# Mutational analysis of a nanobody against a Nif11 domain-containing protein

The target was a Nif11 domain-containing protein from a Planctomycetaceae bacterium.

Target sequence: MLTNAELKTLAAAVRYASAHYDLKDARQQEEVAHLVQRYGYDRIGEIARAQAVCFPSADCEHGYSEDDHVEDTVSAVFCCLDG

Starting nanobody, numbered sequentially rather than by an antibody scheme: QVQLVESGGGLVQAGDSLRLSCAASGRTSRYYPMGWFRQALGKEREFVAVISWSGRSTYYTDSVKGRFTISRDNAKNTVYLQMNSLKPEDTAVYYCARAGPGRLLRMIKSNEADYWGQGTQVTVSS

Predicted starting complex, target first:
């Protein structure tokens, strides 16, 4: 079970990814990579998806829903762990 | 580096089915949006079908809705396109593509991707 500090760390990365489709810097990448190493991609992905609902896209348009934005947010969090 | 290798193309008759496969090698593609595009002779390349990293979201160009199904198997790092009820108008070179991180929308609206396969020919005769 993630601690409150770990949940806040993940939420900060999800917030940044929802706006930028990127992670802020190498520190944020390392912090999220550590969570994934400890809890696994499936568990972190589940939580990140739930957190991303709180950060709706300003650019939702016909043919691209908020659910799609959530999917792309989680994609960016995981893809950007490679630095 | 990522390499995308398509397979499954060929010459078929109208009404037939084909299944295209795209094997990704190199760095993992598990967490990237992916898609299939096609380019008919004398036309620009267009998206056919795109799929989100988890497979939860899929989109199709209007002309293939109900006939084509995109899917992915992340354990095999492979994306598929099941093409049913093929028409001569489906004749094209089909390309597998991988978007940038979280860039599913750019595949749909702008026909953009970071990596492309070499393509596989699909020819549908009447």
């Amino acid at each position: 079970m993630l601690t409150n500090a770990e949940l806040k760390t993940l939420a900060a990365a999800v917030r940044y990814a929802s706006a930028h489709y990127d992670l802020k810097d190498a520190r944020q990448q390392e912090e999220v990579a550590h969570l994934v190493q400890r809890y696994g991609y499936d568990r972190i992905g589940e939580i990140a998806r739930a957190q991303a609902v709180c950060f709706p896209s300003a650019d939702c348009e016909h043919g691209y829903s908020e659910d799609d934005h959530v999917e792309d947010t989680v994609s960016a969090v995981f893809c950007c762990l490679d630095g | 580096q990522v390499q995308l290798v398509e397979s499954g193309g060929g010459l078929v008759q109208a009404g037939d089915s084909l299944r295209l496969s795209c094997a990704a090698s190199g760095r993992t593609s598990r967490y990237y949006p992916m898609g299939w595009f096609r380019q008919a002779l004398g036309k620009e390349r267009e998206f056919v079908a795109v799929i989100s990293w988890s497979g939860r979201s899929t989109y199709y160009t209007d002309s293939v809705k109900g006939r084509f199904t995109i899917s992915r198997d992340n354990a095999k790092n492979t994306v598929y396109l099941q093409m049913n009820s093929l028409k001569p108008e489906d004749t094209a070179v089909y390309y597998c593509a991988r978007a940038g991180p979280g860039r599913l929308l750019r595949m749909i609206k702008s026909n953009e991707a970071d990596y492309w396969g070499q393509g596989t020919q699909v020819t549908v005769s009447s």

Every structure and outcome described here was predicted, and none rests on a binding measurement.

## Round 1: S54Y and P101W

The binder's S54, in CDR2, hydrogen-bonded to target E71, while P101, in CDR3, packed against target A76, C79 and C80. With S54Y and P101W, the predicted verdict was much worse than the starting baseline. No reliable pose emerged, perhaps because bulky rings replaced compact residues lying against the target's helical surface.

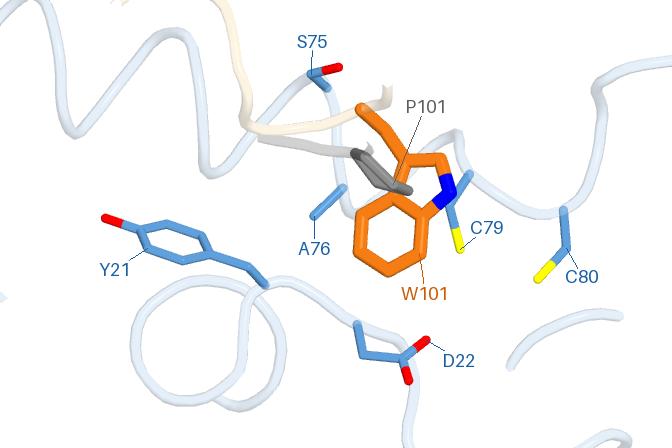
P101W near target A76, C79 and C80, with the old side chain gray, the new one orange and target residues blue. Here and below, any dashes link polar atoms that lie close in one sampled model; the text goes by what most predictions agree on, which may be fewer bonds.

## Round 2: S52N and P101F

S52N altered a CDR2 serine that touched and hydrogen-bonded to target E71, and P101F replaced the proline beside target A76, C79 and C80. Against the baseline, the pair likely lost heavily on binding. The complex could not be modelled with confidence; either larger side chain may have caused crowding.

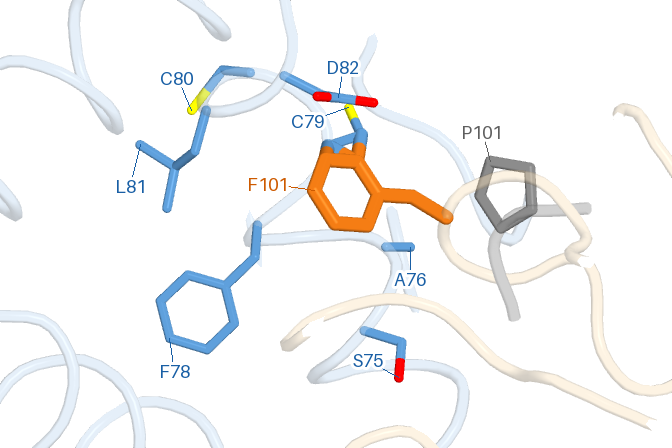
P101F near target A76, C79 and C80.

## Round 3: Y32S and S54F

Y32S shortened a CDR1 residue resting on target C79, and S54F removed a hydroxyl bonded to target E71. In this variant, predicted binding was far weaker than in the baseline. Its placement was uncertain, and the loss of either contact could have been responsible.

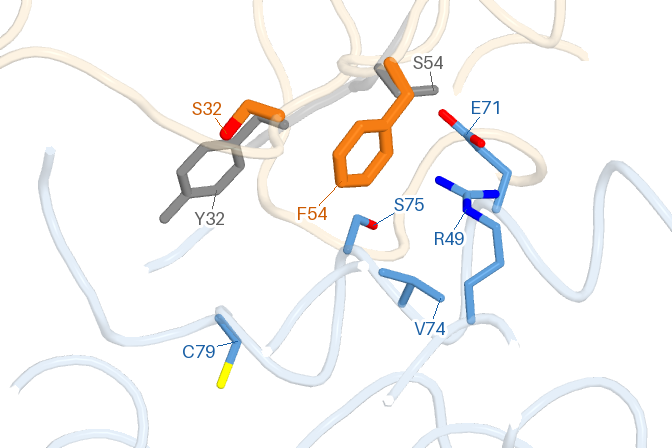
S54F and Y32S near target E71 and C79.

## Round 4: Y31F and R56L

Y31, in CDR1, packed against target Y41 and F78, and its backbone hydrogen-bonded to target S75. R56, in CDR2, formed a salt bridge with target E71 but lay against the like-charged target R49. Together, Y31F and R56L amounted to a predicted improvement and entered the baseline.

F31 kept the tyrosine's contacts, suggesting that the hydroxyl was dispensable. L56 still touched E71, having shed both the salt bridge and the possible repulsion. Neither mutation could be credited separately.

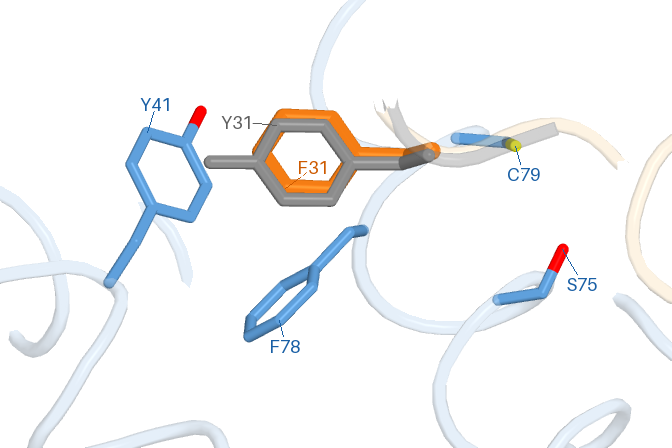
Y31F near target Y41, S75 and F78.

## Round 5: R30Y and S52D

R30, in CDR1, had formed a salt bridge with target D42 in the starting design, and S52 hydrogen-bonded to target E71. With R30Y and S52D, modelled binding deteriorated sharply from the baseline. No trustworthy pose was found. Removing a positive charge and adding a negative one plausibly suited this acidic surface poorly.

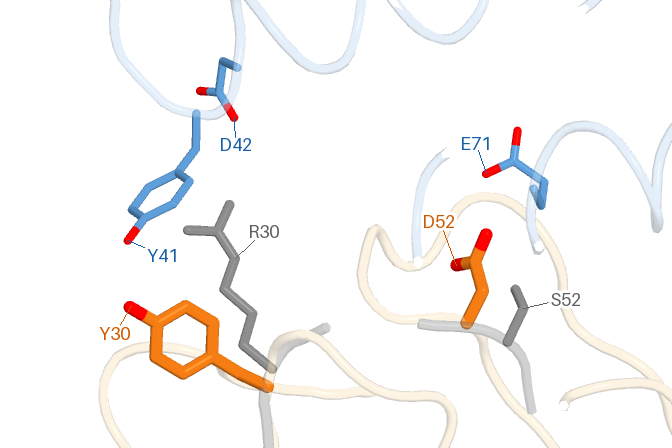
S52D and R30Y near target E71 and D42.

## Round 6: P33S

P33, in CDR1, only grazed target D72 and S75. For P33S alone, the prediction was much worse than the baseline.

S33 still brushed D72, but contacts shifted elsewhere. The binder's W53 lost its packing on target E71, Y59 its hydrogen bond to target G63, and R103 its contact with target Y21, although F31 reached target D82. The rigid proline had probably helped to shape the binding loops.

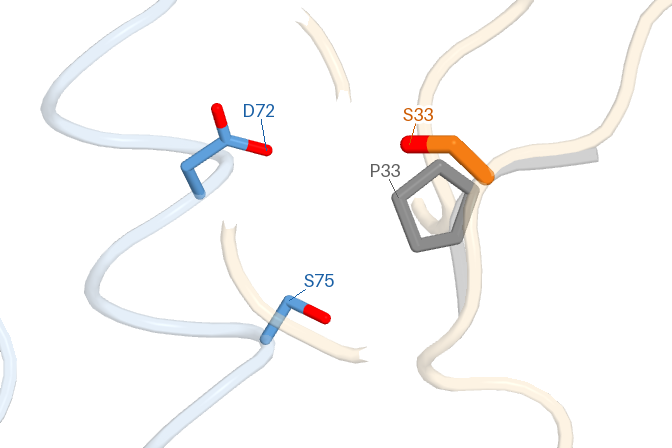
P33S near target D72 and S75.

## Round 7: P101W and R103W

In CDR3, P101 lay against target A76 and C79, and R103 against target Y21. Relative to the baseline, P101W with R103W likely lost by a wide margin.

Both tryptophans barely reached the target. The backbone hydrogen bond from binder G102 to target S75 disappeared, as did W53's packing on target F78, suggesting that the added bulk had unseated the loops.

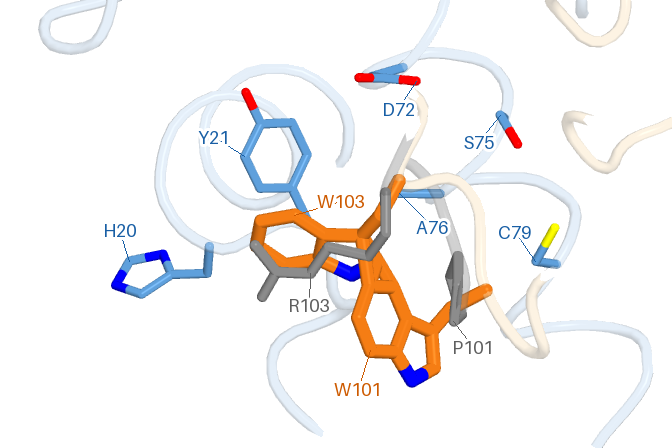
P101W and R103W near target Y21, D72, A76 and C79.

## Round 8: T28F

T28, in CDR1, made only glancing contact with target D82. In the T28F variant, binding was predicted to be stronger than in the baseline, and the mutation was retained.

F28 packed against target L81 and D82, and the binder's Y32 gained a hydrogen bond to D82. The larger, nonpolar ring apparently extended the interface to a helix end that threonine had scarcely reached.

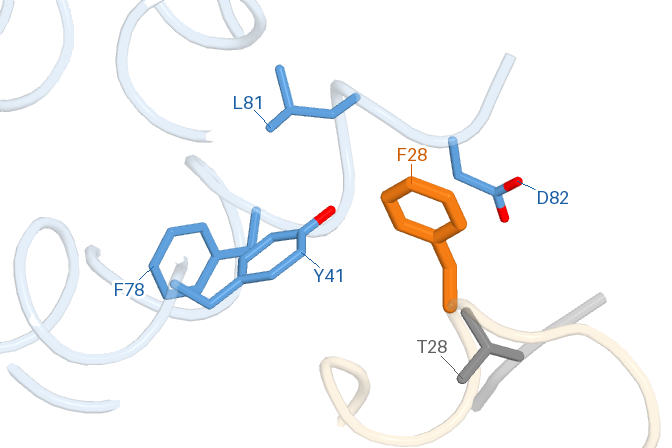
T28F near target L81 and D82.

## Round 9: F28H and R103L

F28H changed the ring lying on target L81 and D82, while R103L replaced the arginine on target Y21. The computed result was a large setback.

H28 hydrogen-bonded to D82 but left L81, and the binder's Y32 lost its own bond to D82. L103 left Y21, and neighbouring L104 no longer packed on target Y64. New hydrogen bonds apparently did not make up for the lost packing.

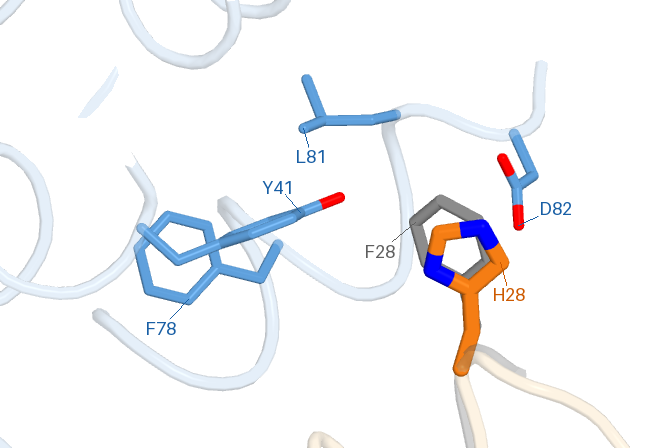
F28H near target L81 and D82.

## Round 10: Y32D and P101G

Y32 touched target C79 and hydrogen-bonded to target D82, while P101 covered target A76 and C79. With Y32D and P101G, predicted binding fell far below the baseline.

D32 made no lasting contact, G101 only skimmed the surface, and F28 came away from target L81 and D82. Repulsion from D82, reduced packing and a looser CDR3 were all plausible causes.

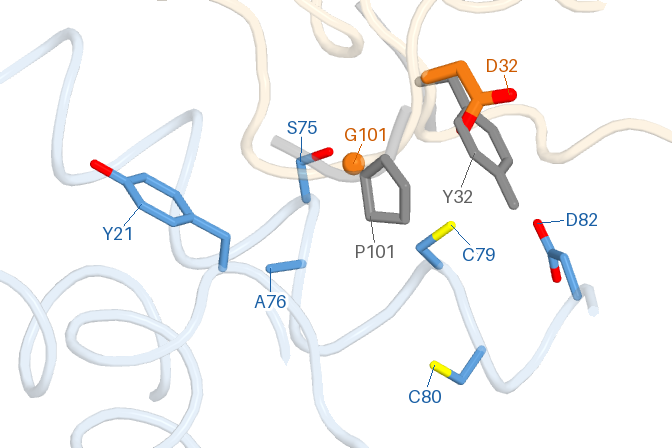
P101G and Y32D near target A76, C79 and D82.

## Round 11: L56R and Y59H

In CDR2, L56 touched target E71, while Y59 packed against and hydrogen-bonded to target G63 and D68. For L56R with Y59H, the predicted verdict was better, and both joined the baseline.

The restored R56 recovered its salt bridge to E71 despite nearby target R49. H59 gave up G63 but held D68, and the binder's S54 and L104 gained backbone hydrogen bonds to target E71 and D72, respectively. Closer seating on the acidic helix may have explained the gain. This also cast doubt on leucine as the source of round 4's improvement.

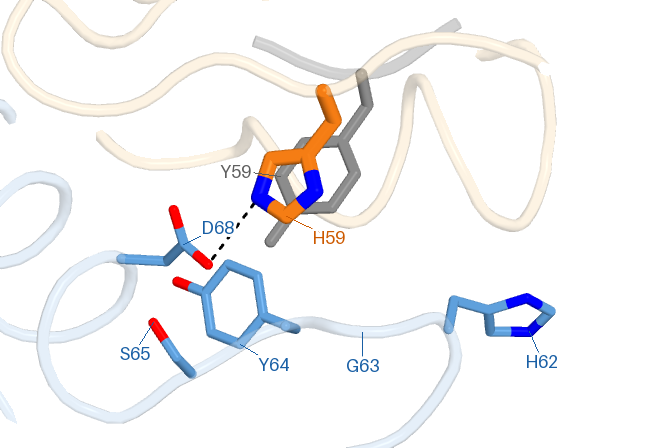
Y59H near target G63 and D68.

## Round 12: F31Y and R103K

F31 lay against target Y41 and F78, and R103 against target Y21. Compared with the baseline, F31Y with R103K likely lost considerably on binding.

Y31 preserved the phenylalanine's contacts, whereas K103 left Y21 and binder I108 lost target H62. Positive charge alone seemed unable to reproduce arginine's packing, although the restored hydroxyl might also have carried a cost.

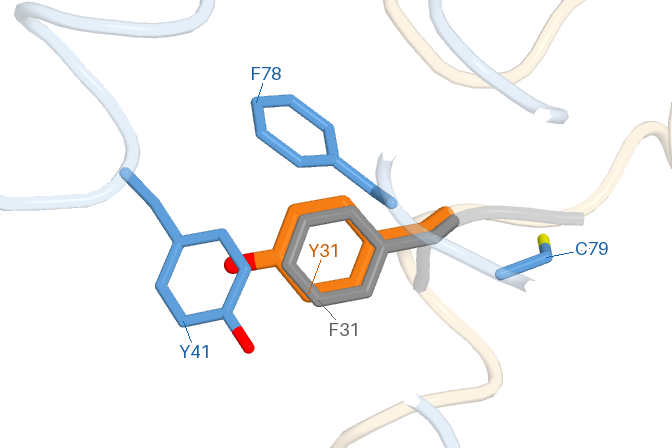
F31Y near target Y41 and F78.

## Round 13: G55D and R56Y

G55, in CDR2, scarcely touched target E71, with which R56 formed its salt bridge. In the variant carrying G55D and R56Y, predicted binding was much weaker than in the baseline.

No dependable pose was obtained. Since leucine had been tolerated at position 56, the missing salt bridge seemed an insufficient explanation. An acid beside E71, the loss of glycine's flexibility or tyrosine's bulk may have mattered.

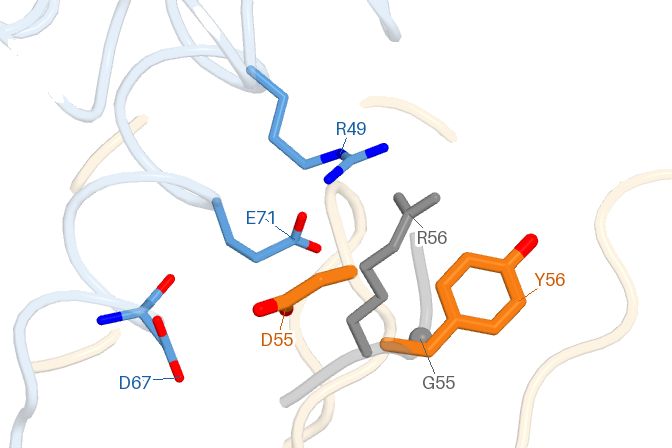
R56Y and G55D near target R49, D67 and E71, with the variant laid onto the baseline's pose.

## Round 14: F28R and R98F

F28 packed on target L81 and D82, and R98, at the base of CDR3, lightly touched D82. F28R with R98F was a major predicted setback.

R28 touched target C79 and D82 but not L81, and F98 found no steady partner. The binder's Y32 lost its bond to D82, while I108 and K109 lost packing on target H62 and E61. Arginine appeared to be a poor substitute for the ring, though R98F could have shared the blame.

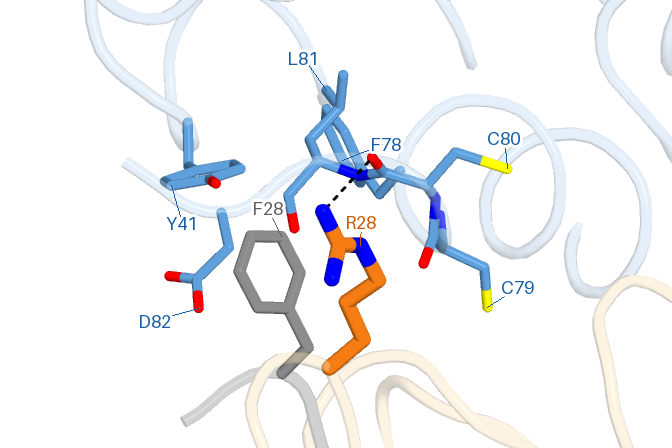
F28R near target C79, L81 and D82.

## Round 15: F28T and R103L

F28T restored threonine opposite target L81 and D82, and R103L again changed the partner of target Y21. Computed binding declined steeply from the baseline.

T28 barely reached D82, and the binder's Y32 lost its hydrogen bond there, reversing the gains of round 8. L103 kept contact with Y21 this time, but L104 again left target Y64, so both mutations may have contributed.

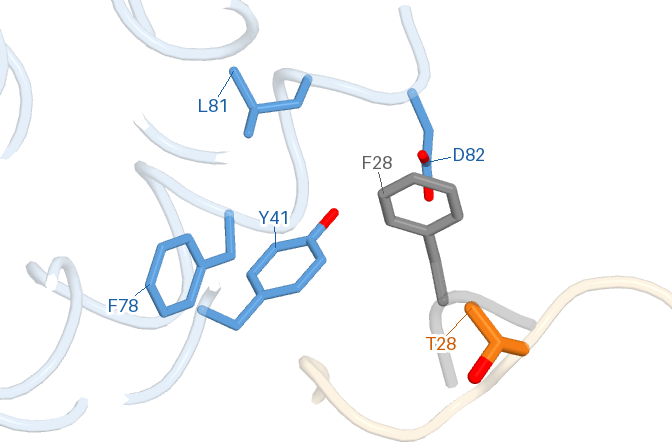
F28T near target L81 and D82.

## Round 16: P101W

P101W, now made alone, replaced the proline against target A76 and C79. The predicted outcome was worse than the baseline.

W101 held no stable contact. The binder's G102 lost its bond to target S75, and L104 and I108 left target Y64 and H62. Tryptophan by itself thus appeared to displace CDR3.

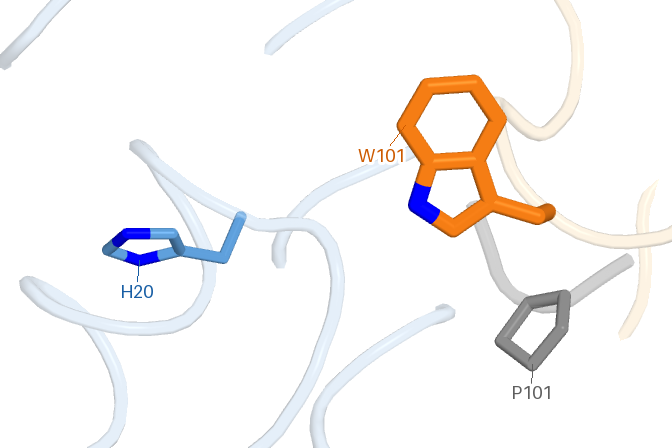
P101W with target H20, showing the baseline binder laid onto the new pose.

## The final design and the target's preferences

The best design, reached in round 11, differed from the start by T28F, Y31F and Y59H. It had a confidently modelled interface and was predicted to bind far better than the starting nanobody.

Final sequence: QVQLVESGGGLVQAGDSLRLSCAASGRFSRFYPMGWFRQALGKEREFVAVISWSGRSTHYTDSVKGRFTISRDNAKNTVYLQMNSLKPEDTAVYYCARAGPGRLLRMIKSNEADYWGQGTQVTVSS

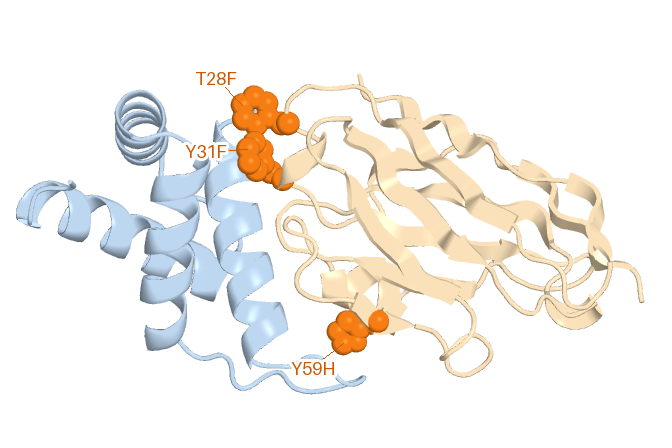
The whole final complex, with the target pale blue, the binder pale orange and side chains that differ from the start as orange spheres.

The predictions favored aromatic binder residues along the target's helical surface: F28 on L81 and D82, F31 on Y41 and F78, Y32 on C79, and W53 on V74 and F78. Opposite the acidic target residues E71 and D68, they favored small hydrogen-bond donors at 52, 54 and 57, with R56 and H59 as a pair. In CDR3, the favored arrangement placed compact P101 on target A76 and C79, R103 on target Y21, and nonpolar L104, L105 and I108 along the target's H62–Y64 loop, with K109 pairing with target E61.

The predictions most directly disfavored serine in place of P33 and tryptophan in place of P101. On the weaker evidence of paired mutations, they also argued against aromatic residues at 54, replacing F28 or R103, and adding acids at 32, 52 or 55, where the target already carried negative charge.